# Side-chain replacements in a minibinder against a nucleotidyltransferase family protein

The binder covered a surface made of an exposed, partly hydrophobic loop, an adjacent strand and several helix ends bearing charged side chains. This surface belonged to a nucleotidyltransferase family protein from an Acidobacteriota bacterium, possibly one domain of the full protein.

Target sequence: MPSPGAVLKRQLFQIVDALNELQLPYMVIGAFALAAWGRPRATLDIDFMIQTTTVPEALSNRLEELGFHFDEMWNRYNPMVRDFHRRFRSGRTPVDVMLRRDEHDAAAFARRRKKRFNERYLWFPSAEDLLLQKLKVGRPQDLVDAESIVSRMRGKMDRRYLAHWANRLGIRAELAHVLR

Starting binder: MVKVSERRARPFKDYLRKQGIDPGNITYEELLKRVEKTLEREDFYSSSTVALLRSLRRELKRVLAQ

The two are predicted to dock like this:
Amino acid sequence: MPSPGAVLKRQLFQIVDALNELQLPYMVIGAFALAAWGRPRATLDIDFMIQTTTVPEALSNRLEELGFHFDEMWNRYNPMVRDFHRRFRSGRTPVDVMLRRDEHDAAAFARRRKKRFNERYLWFPSAEDLLLQKLKVGRPQDLVDAESIVSRMRGKMDRRYLAHWANRLGIRAELAHVLR
Amino acid sequence: MVKVSERRARPFKDYLRKQGIDPGNITYEELLKRVEKTLEREDFYSSSTVALLRSLRRELKRVLAQ
Repeated sequence: MPSPGAVLKRQLFQIVDALNELQLPYMVIGAFALAAWGRPRATLDIDFMIQTTTVPEALSNRLEELGFHFDEMWNRYNPMVRDFHRRFRSGRTPVDVMLRRDEHDAAAFARRRKKRFNERYLWFPSAEDLLLQKLKVGRPQDLVDAESIVSRMRGKMDRRYLAHWANRLGIRAELAHVLR
Repeated sequence: MVKVSERRARPFKDYLRKQGIDPGNITYEELLKRVEKTLEREDFYSSSTVALLRSLRRELKRVLAQ
């Protein structure tokens, strides 16, 4: 039996293959992106952002074909974000499709980094943009993740870019805290 | 003209409408008060919902500070 981590990575690669076949620009975000820029941690979720403002029907159909079904209960309990976040599920594995919602998301897509992940190349946000994404949420785990990115990437991030977006997003205090 | 993003404000306005609060002529100050009230119980909401509410709060504060 393959390990839970191996199964999750296989599922991630199936989704990425579908995105590539559909020519949908994407970024892998969340815990998998920490492998690129922060302190890796265990996860049971697959999170990615697509460049569109809706989930294309073709993508929904491909996710269903792969066994990832629209999570009706979760989406019922989270109606405020239905235009920004759609959850699918395969067994106990949530697949979170994040949609572009603000100016920072557009900037992050323009700055995507293609990085080696296992034997594949995947698209991720830049270290700066992942840090900004974590600070935008700002829950305790997100701040821990943000601190891990700063620790790993200290001296290697564009501080003017971070300051610019922190100002526009209203997270200057949060950014200052994690950079100290 | 400084205004709040409709993509960010509309979901919360729809939520208010479902709670019996007509958002049709709501001022930005009143909208901010209701966002802050909702965030008092952020533990009820998903991470994405909290992020949306916090983003709306930040934007409202920026607009109102001008």

The 66-residue binder faced the target with its first helix, its third helix and the loop preceding the third. Each variant was built on the current lead and compared with it. All structures and binding outcomes here were computed, and none was measured.

## 1. L52N

Binder L52, in helix 3, lay against target F84. With asparagine there, predicted binding was reduced, and the starting design remained the lead. The variant could not be placed reliably on the target. A polar amide probably made a poor substitute for leucine beside an aromatic ring.

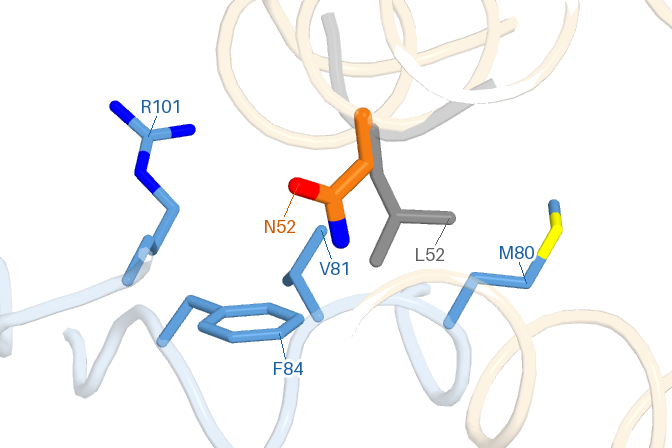
L52N is shown with target M80, V81, F84 and R101, with the old side chain gray, the new one orange and target residues blue. The close-ups each come from a single predicted structure, whose polar contacts are dashed; the text counts only contacts that most of the models share.

## 2. S46P

Binder S46, in the loop before helix 3, touched target W74 and hydrogen-bonded to N78 and, through backbone, R139. Predicted affinity rose sharply with proline, and S46P was carried forward.

Proline gave up both hydrogen bonds and rested against target W74 and N78, while binder S47 and V50 gained contact with target V137. Its ring may have suited the tryptophan and stiffened the entry to the helix.

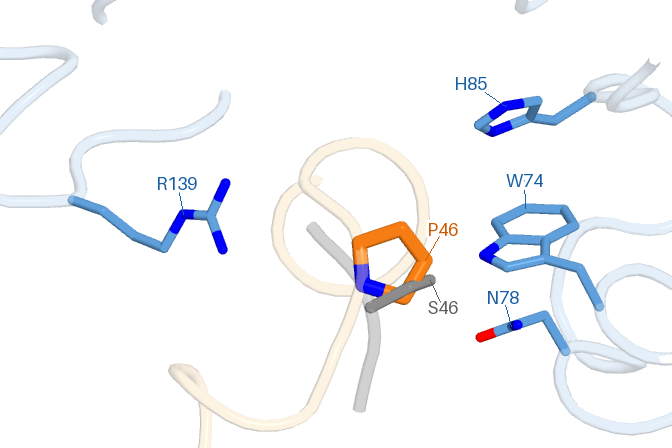
S46P is shown with target W74, N78, H85 and R139.

## 3. S47G

Binder S47, at the start of helix 3, contacted target V137. Glycine left predicted binding essentially unchanged and was not kept. It only grazed target V137 and R139, and binder Y45 lost a backbone hydrogen bond to R139. The serine side chain apparently contributed little.

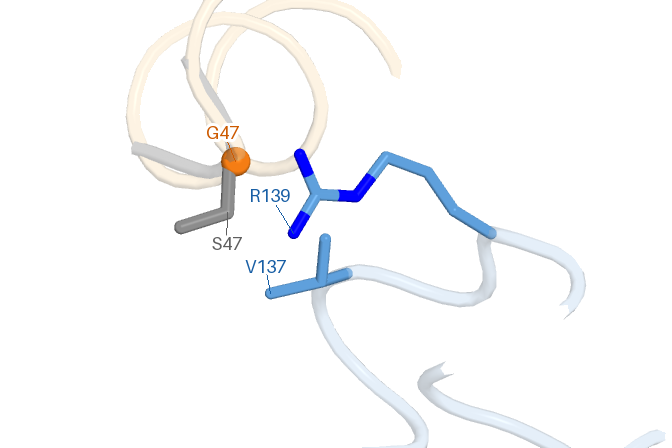
S47G is shown with target V137 and R139.

## 4. Y15S, E42V and L52I

Binder Y15 in helix 1 touched target M80, E42 in the loop touched R139, and L52 touched F84. The predicted effect of replacing all three was strongly negative, so the lead stood. No dependable binding arrangement emerged. Less hydrophobic cover for the target loop was a plausible cause, but the three replacements could not be separated.

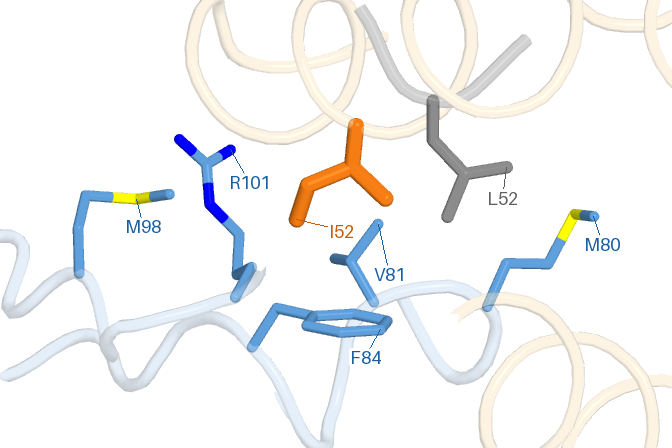
L52I is shown with target M80, V81, F84, M98 and R101.

## 5. S47L

Leucine replaced binder S47, the neighbor of target V137. This variant was a much poorer predicted binder and was dropped.

Leucine reached both V137 and R139 on the target, but binder V50 lost contact with V137 and Y45 with M80. Since glycine had been tolerated, the extra bulk probably disturbed how the helix sat.

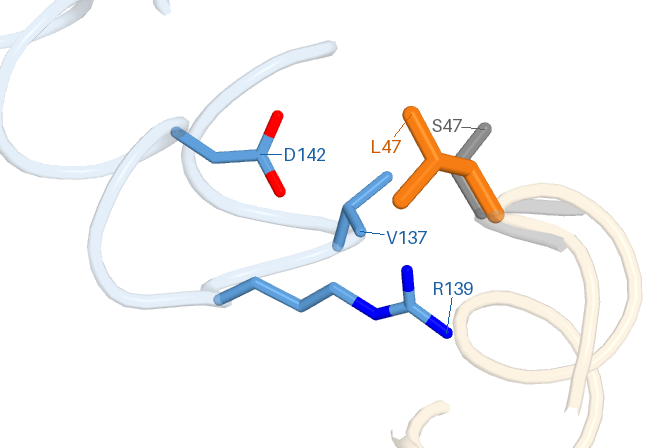
S47L is shown with target V137, R139 and D142.

## 6. S47G, T49A and A51E

In helix 3, binder S47 and A51 touched target V137, and T49 touched M80. Predicted binding was improved, and all three replacements entered the lead.

Binder E51 formed salt bridges with target R101 and K136, despite the nearby negative charge of D102. G47 and A49 made little contact, while binder F12 and L52 gained target M80 and S48 gained F84. Charge pairing was an attractive explanation, as S47G alone had been neutral, but A51E was not isolated from the other replacements.

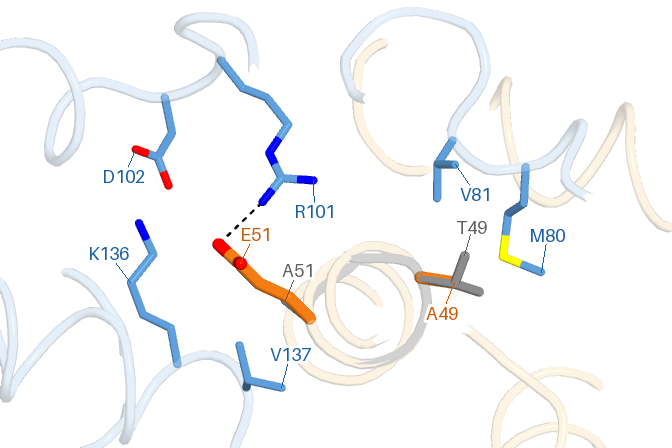
A51E and T49A are shown with target M80, V81, R101, D102, K136 and V137.

## 7. P11G and D14N

In helix 1, binder P11 sat against target M80, and D14 brushed R82. The predicted effect was positive, and the pair was adopted.

G11 made only faint contact, and N14 settled against target P79. Binder R7 gained contact with target F84 and hydrogen bonds to the backbone of D83 and R100. Removing proline may have let the helix adjust, though neither replacement could be credited individually.

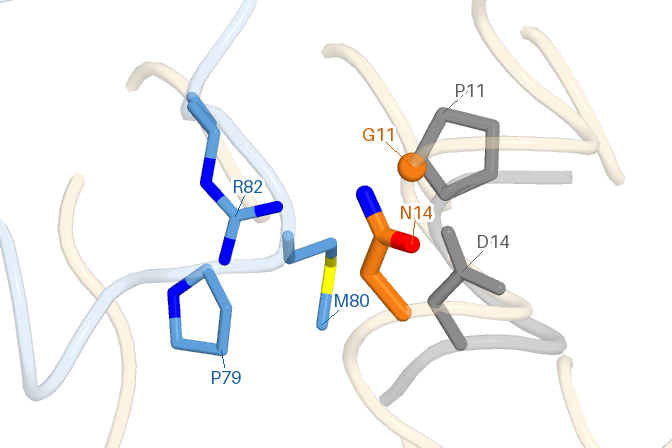
D14N and P11G are shown with target P79, M80 and R82.

## 8. Y45M

Binder Y45, in the loop, now had only marginal contact with target M80. With methionine, predicted affinity stayed about level, and tyrosine was retained. The new side chain merely skimmed target R139, suggesting that this position bore little of the interface.

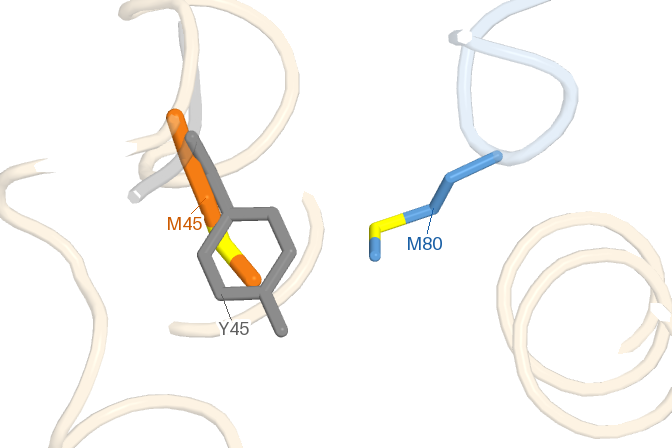
Y45M is shown with target M80.

## 9. G11Y, S48F and R62S

Binder G11 lay lightly against target P79 and M80. In helix 3, S48 contacted target V81, H85 and M98 and hydrogen-bonded to H85, while R62 bonded to the backbone of N167 and R168. Predicted affinity fell steeply, and none of the replacements was kept.

Y11 engaged target D83 and F84, but binder R7 lost its bonds to the D83 and R100 backbone, and R10 its salt bridge to D83. F48 retained only target M98, and S62 had no stable partner. Aromatic rings may have crowded sites suited to small residues.

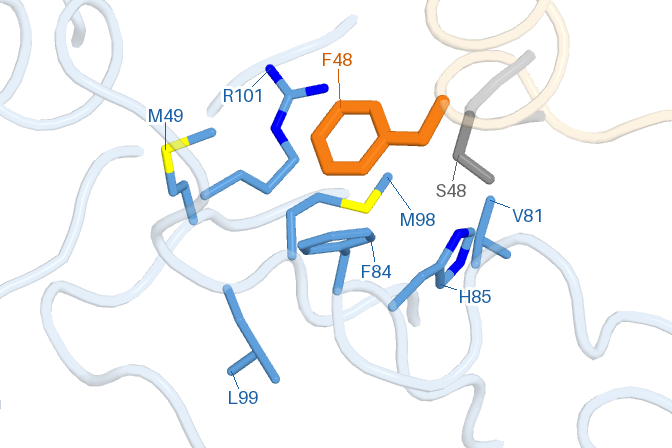
S48F is shown with target M49, V81, F84, H85, M98, L99 and R101.

## 10. A49L and R54Y

In helix 3, binder A49 grazed target M80 and V81, and R54 hydrogen-bonded to the V137 backbone. Predicted binding was greatly reduced, leaving the lead in place.

L49 made fuller contact with target M80 and V81, whereas Y54 lost the hydrogen bond and scarcely reached K136 and V137. Either crowding at 49 or the change at 54 could have been responsible.

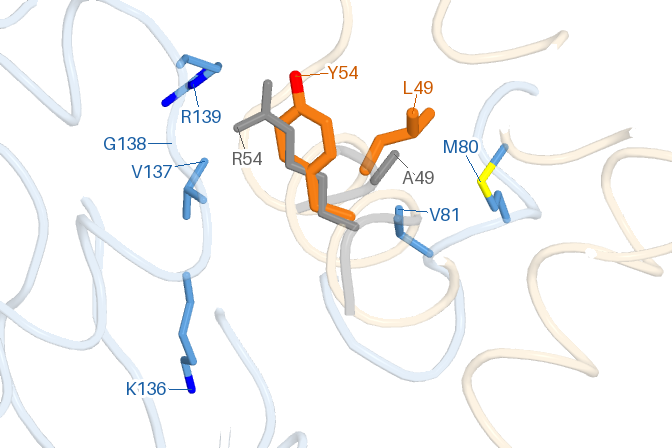
R54Y and A49L are shown with target M80, V81, K136, V137, G138 and R139.

## 11. Y15W

Binder Y15 rested on target M80. Tryptophan made no appreciable difference to predicted binding and was not adopted. It kept the same contact, so either aromatic ring seemed able to cover the methionine.

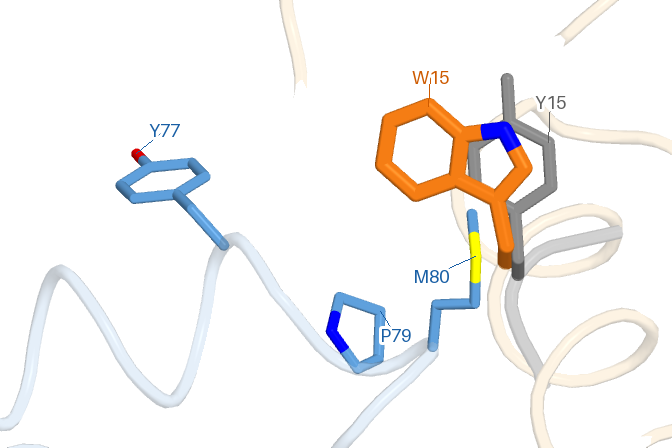
Y15W is shown with target Y77, P79 and M80.

## 12. R10Y, S48H and E51K

Binder R10, in helix 1, formed a salt bridge with target D83. S48 hydrogen-bonded to target H85, and E51 paired with R101 and K136. The result was a far poorer predicted binder and was set aside.

Its position on the target was too uncertain to assign contacts. The replacements removed the charges behind three salt bridges, enlarged residue 48 and put lysine where it would face two positive side chains. Any of these could have contributed.

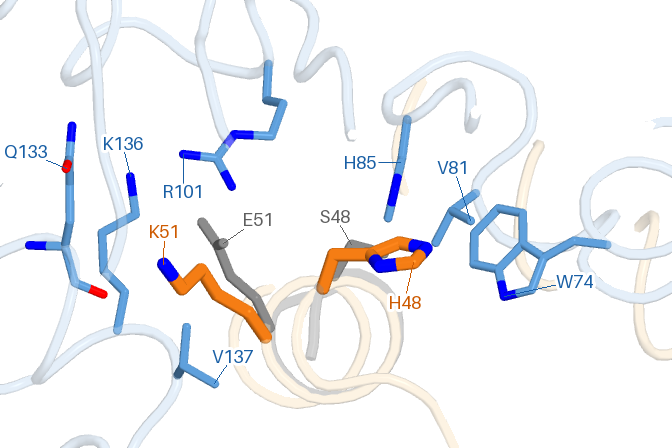
E51K and S48H are shown, with the variant overlaid on the earlier design's pose, beside target W74, V81, H85, R101, Q133, K136 and V137.

## 13. R7Q, L52I and R58H

Binder R7 touched target F84 and bonded to the backbone of D83, R100 and R101. L52 contacted target M80 and F84, and R58, in helix 3, contacted G170 and I171. The predicted effect was negative, and the lead was retained.

Q7 touched target D83 and F84 without the hydrogen bonds, and I52 added V81. H58 bonded to the target R168 backbone and touched L169 and G170, while binder R62 lost its backbone partners. The new contacts may not have made up for the lost hydrogen bonds.

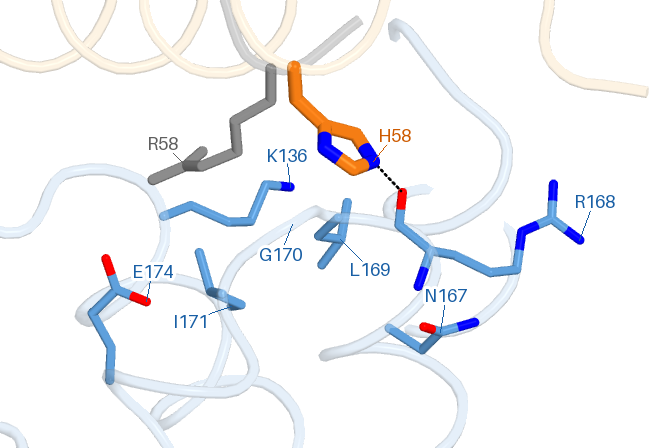
R58H is shown with target K136, N167, R168, L169, G170, I171 and E174.

## 14. L52F

Phenylalanine replaced binder L52 against target M80 and F84. Predicted affinity fell, so leucine stayed.

F52 kept both partners, but binder R7, N14 and S48 lost contact with target F84, P79 and V81, respectively. Together with L52N, this suggested that the site needed the right shape as well as hydrophobicity.

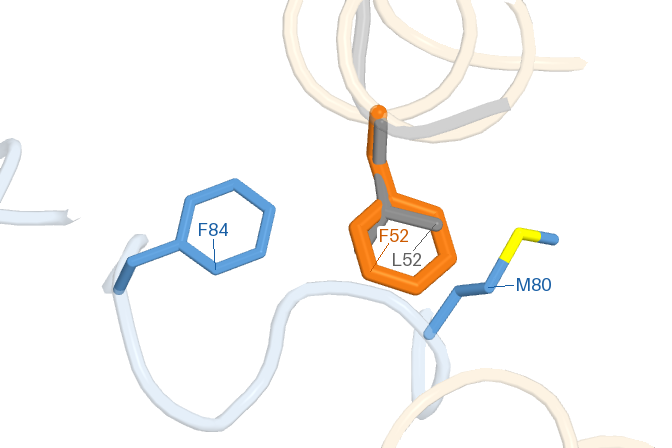
L52F is shown with target M80 and F84.

## 15. P46E, S48E and E51D

Binder P46 lay against target W74 and N78, S48 bonded to H85, and E51 bridged R101 and K136. Predicted binding was markedly reduced, and the variant was discarded.

E46 lost target W74, and E48 lost V81 and the H85 hydrogen bond. The shorter D51 kept a salt bridge only to target R101. Placing acids against largely nonpolar sites probably added to the cost, although the individual effects were unresolved.

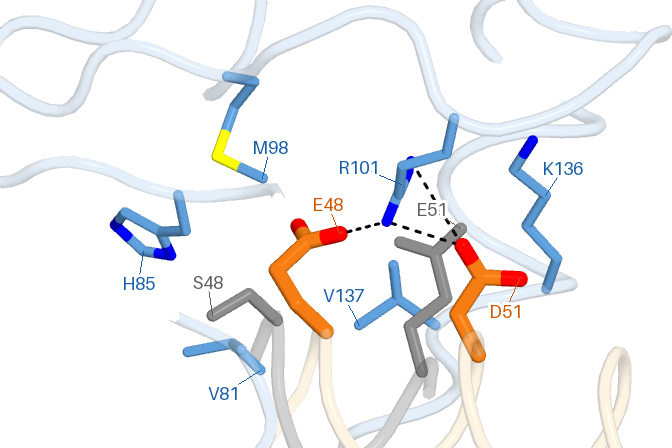
E51D and S48E are shown with target V81, H85, M98, R101, K136 and V137.

## 16. R54K

Binder R54 hydrogen-bonded to the target V137 backbone. Lysine had a large negative predicted effect and was not kept.

It preserved both the charge and that bond, though binder N14 lost target P79 and S48 lost V81. These modest contact changes did not explain so large a drop.

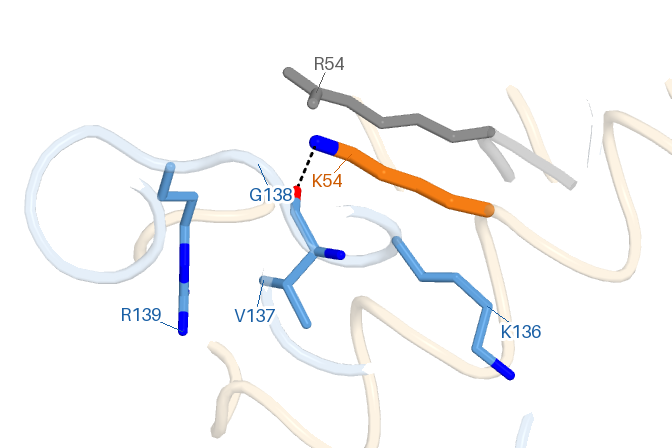
R54K is shown with target K136, V137, G138 and R139.

## 17. R54T and R62Q

Both binder arginines bonded to target backbone, R54 at V137 and R62 at N167 and R168. Predicted binding was about the same after their replacement, and the lead stood.

T54 bonded to the target K136 backbone, and Q62 made no lasting contact. Binder R58 gained a salt bridge with target E174, while E51 lost its bridge to R101. Neither arginine appeared indispensable, although gains and losses may have offset each other.

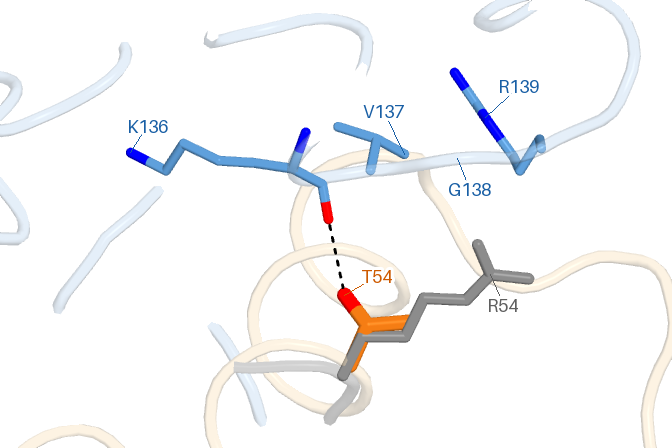
R54T is shown with target K136, V137, G138 and R139.

## The best design and what the predictions favored

The best design was variant 7, carrying P11G, D14N, S46P, S47G, T49A and A51E. It was a far better predicted binder than the start, with a confidently modelled interface.

Final binder: MVKVSERRARGFKNYLRKQGIDPGNITYEELLKRVEKTLEREDFYPGSAVELLRSLRRELKRVLAQ

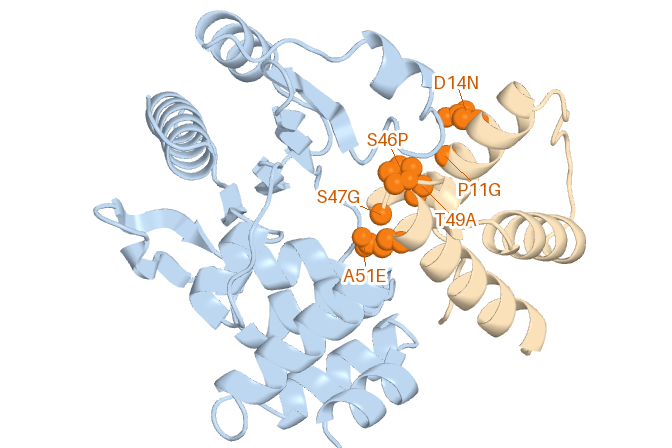
The whole final complex is shown with the target pale blue, the binder pale orange and side chains that differ from the start as orange spheres.

The predictions favored hydrophobic cover for target M80 and F84. Binder L52 contacted both, with F12, Y15 and L53 also around M80. Leucine outperformed asparagine and phenylalanine at 52, while tyrosine and tryptophan served equally at 15. Proline at binder 46, against target W74 and N78, gave the clearest single gain.

Small residues appeared to suit binder positions 11 and 47–49, including serine at 48 for its bond to target H85. Around this core, the favored design paired binder E51 with target R101 and K136, R10 with D83, and R8 with D102, while R7 bonded to target backbone. Support for these choices came mostly from combined replacements or modelled contacts alone.

The predictions argued against leucine at binder 47 and lysine at 54, although threonine at 54 was tolerated alongside R62Q. Less directly, they disfavored enlarging residue 48, or shortening or reversing the charge of E51.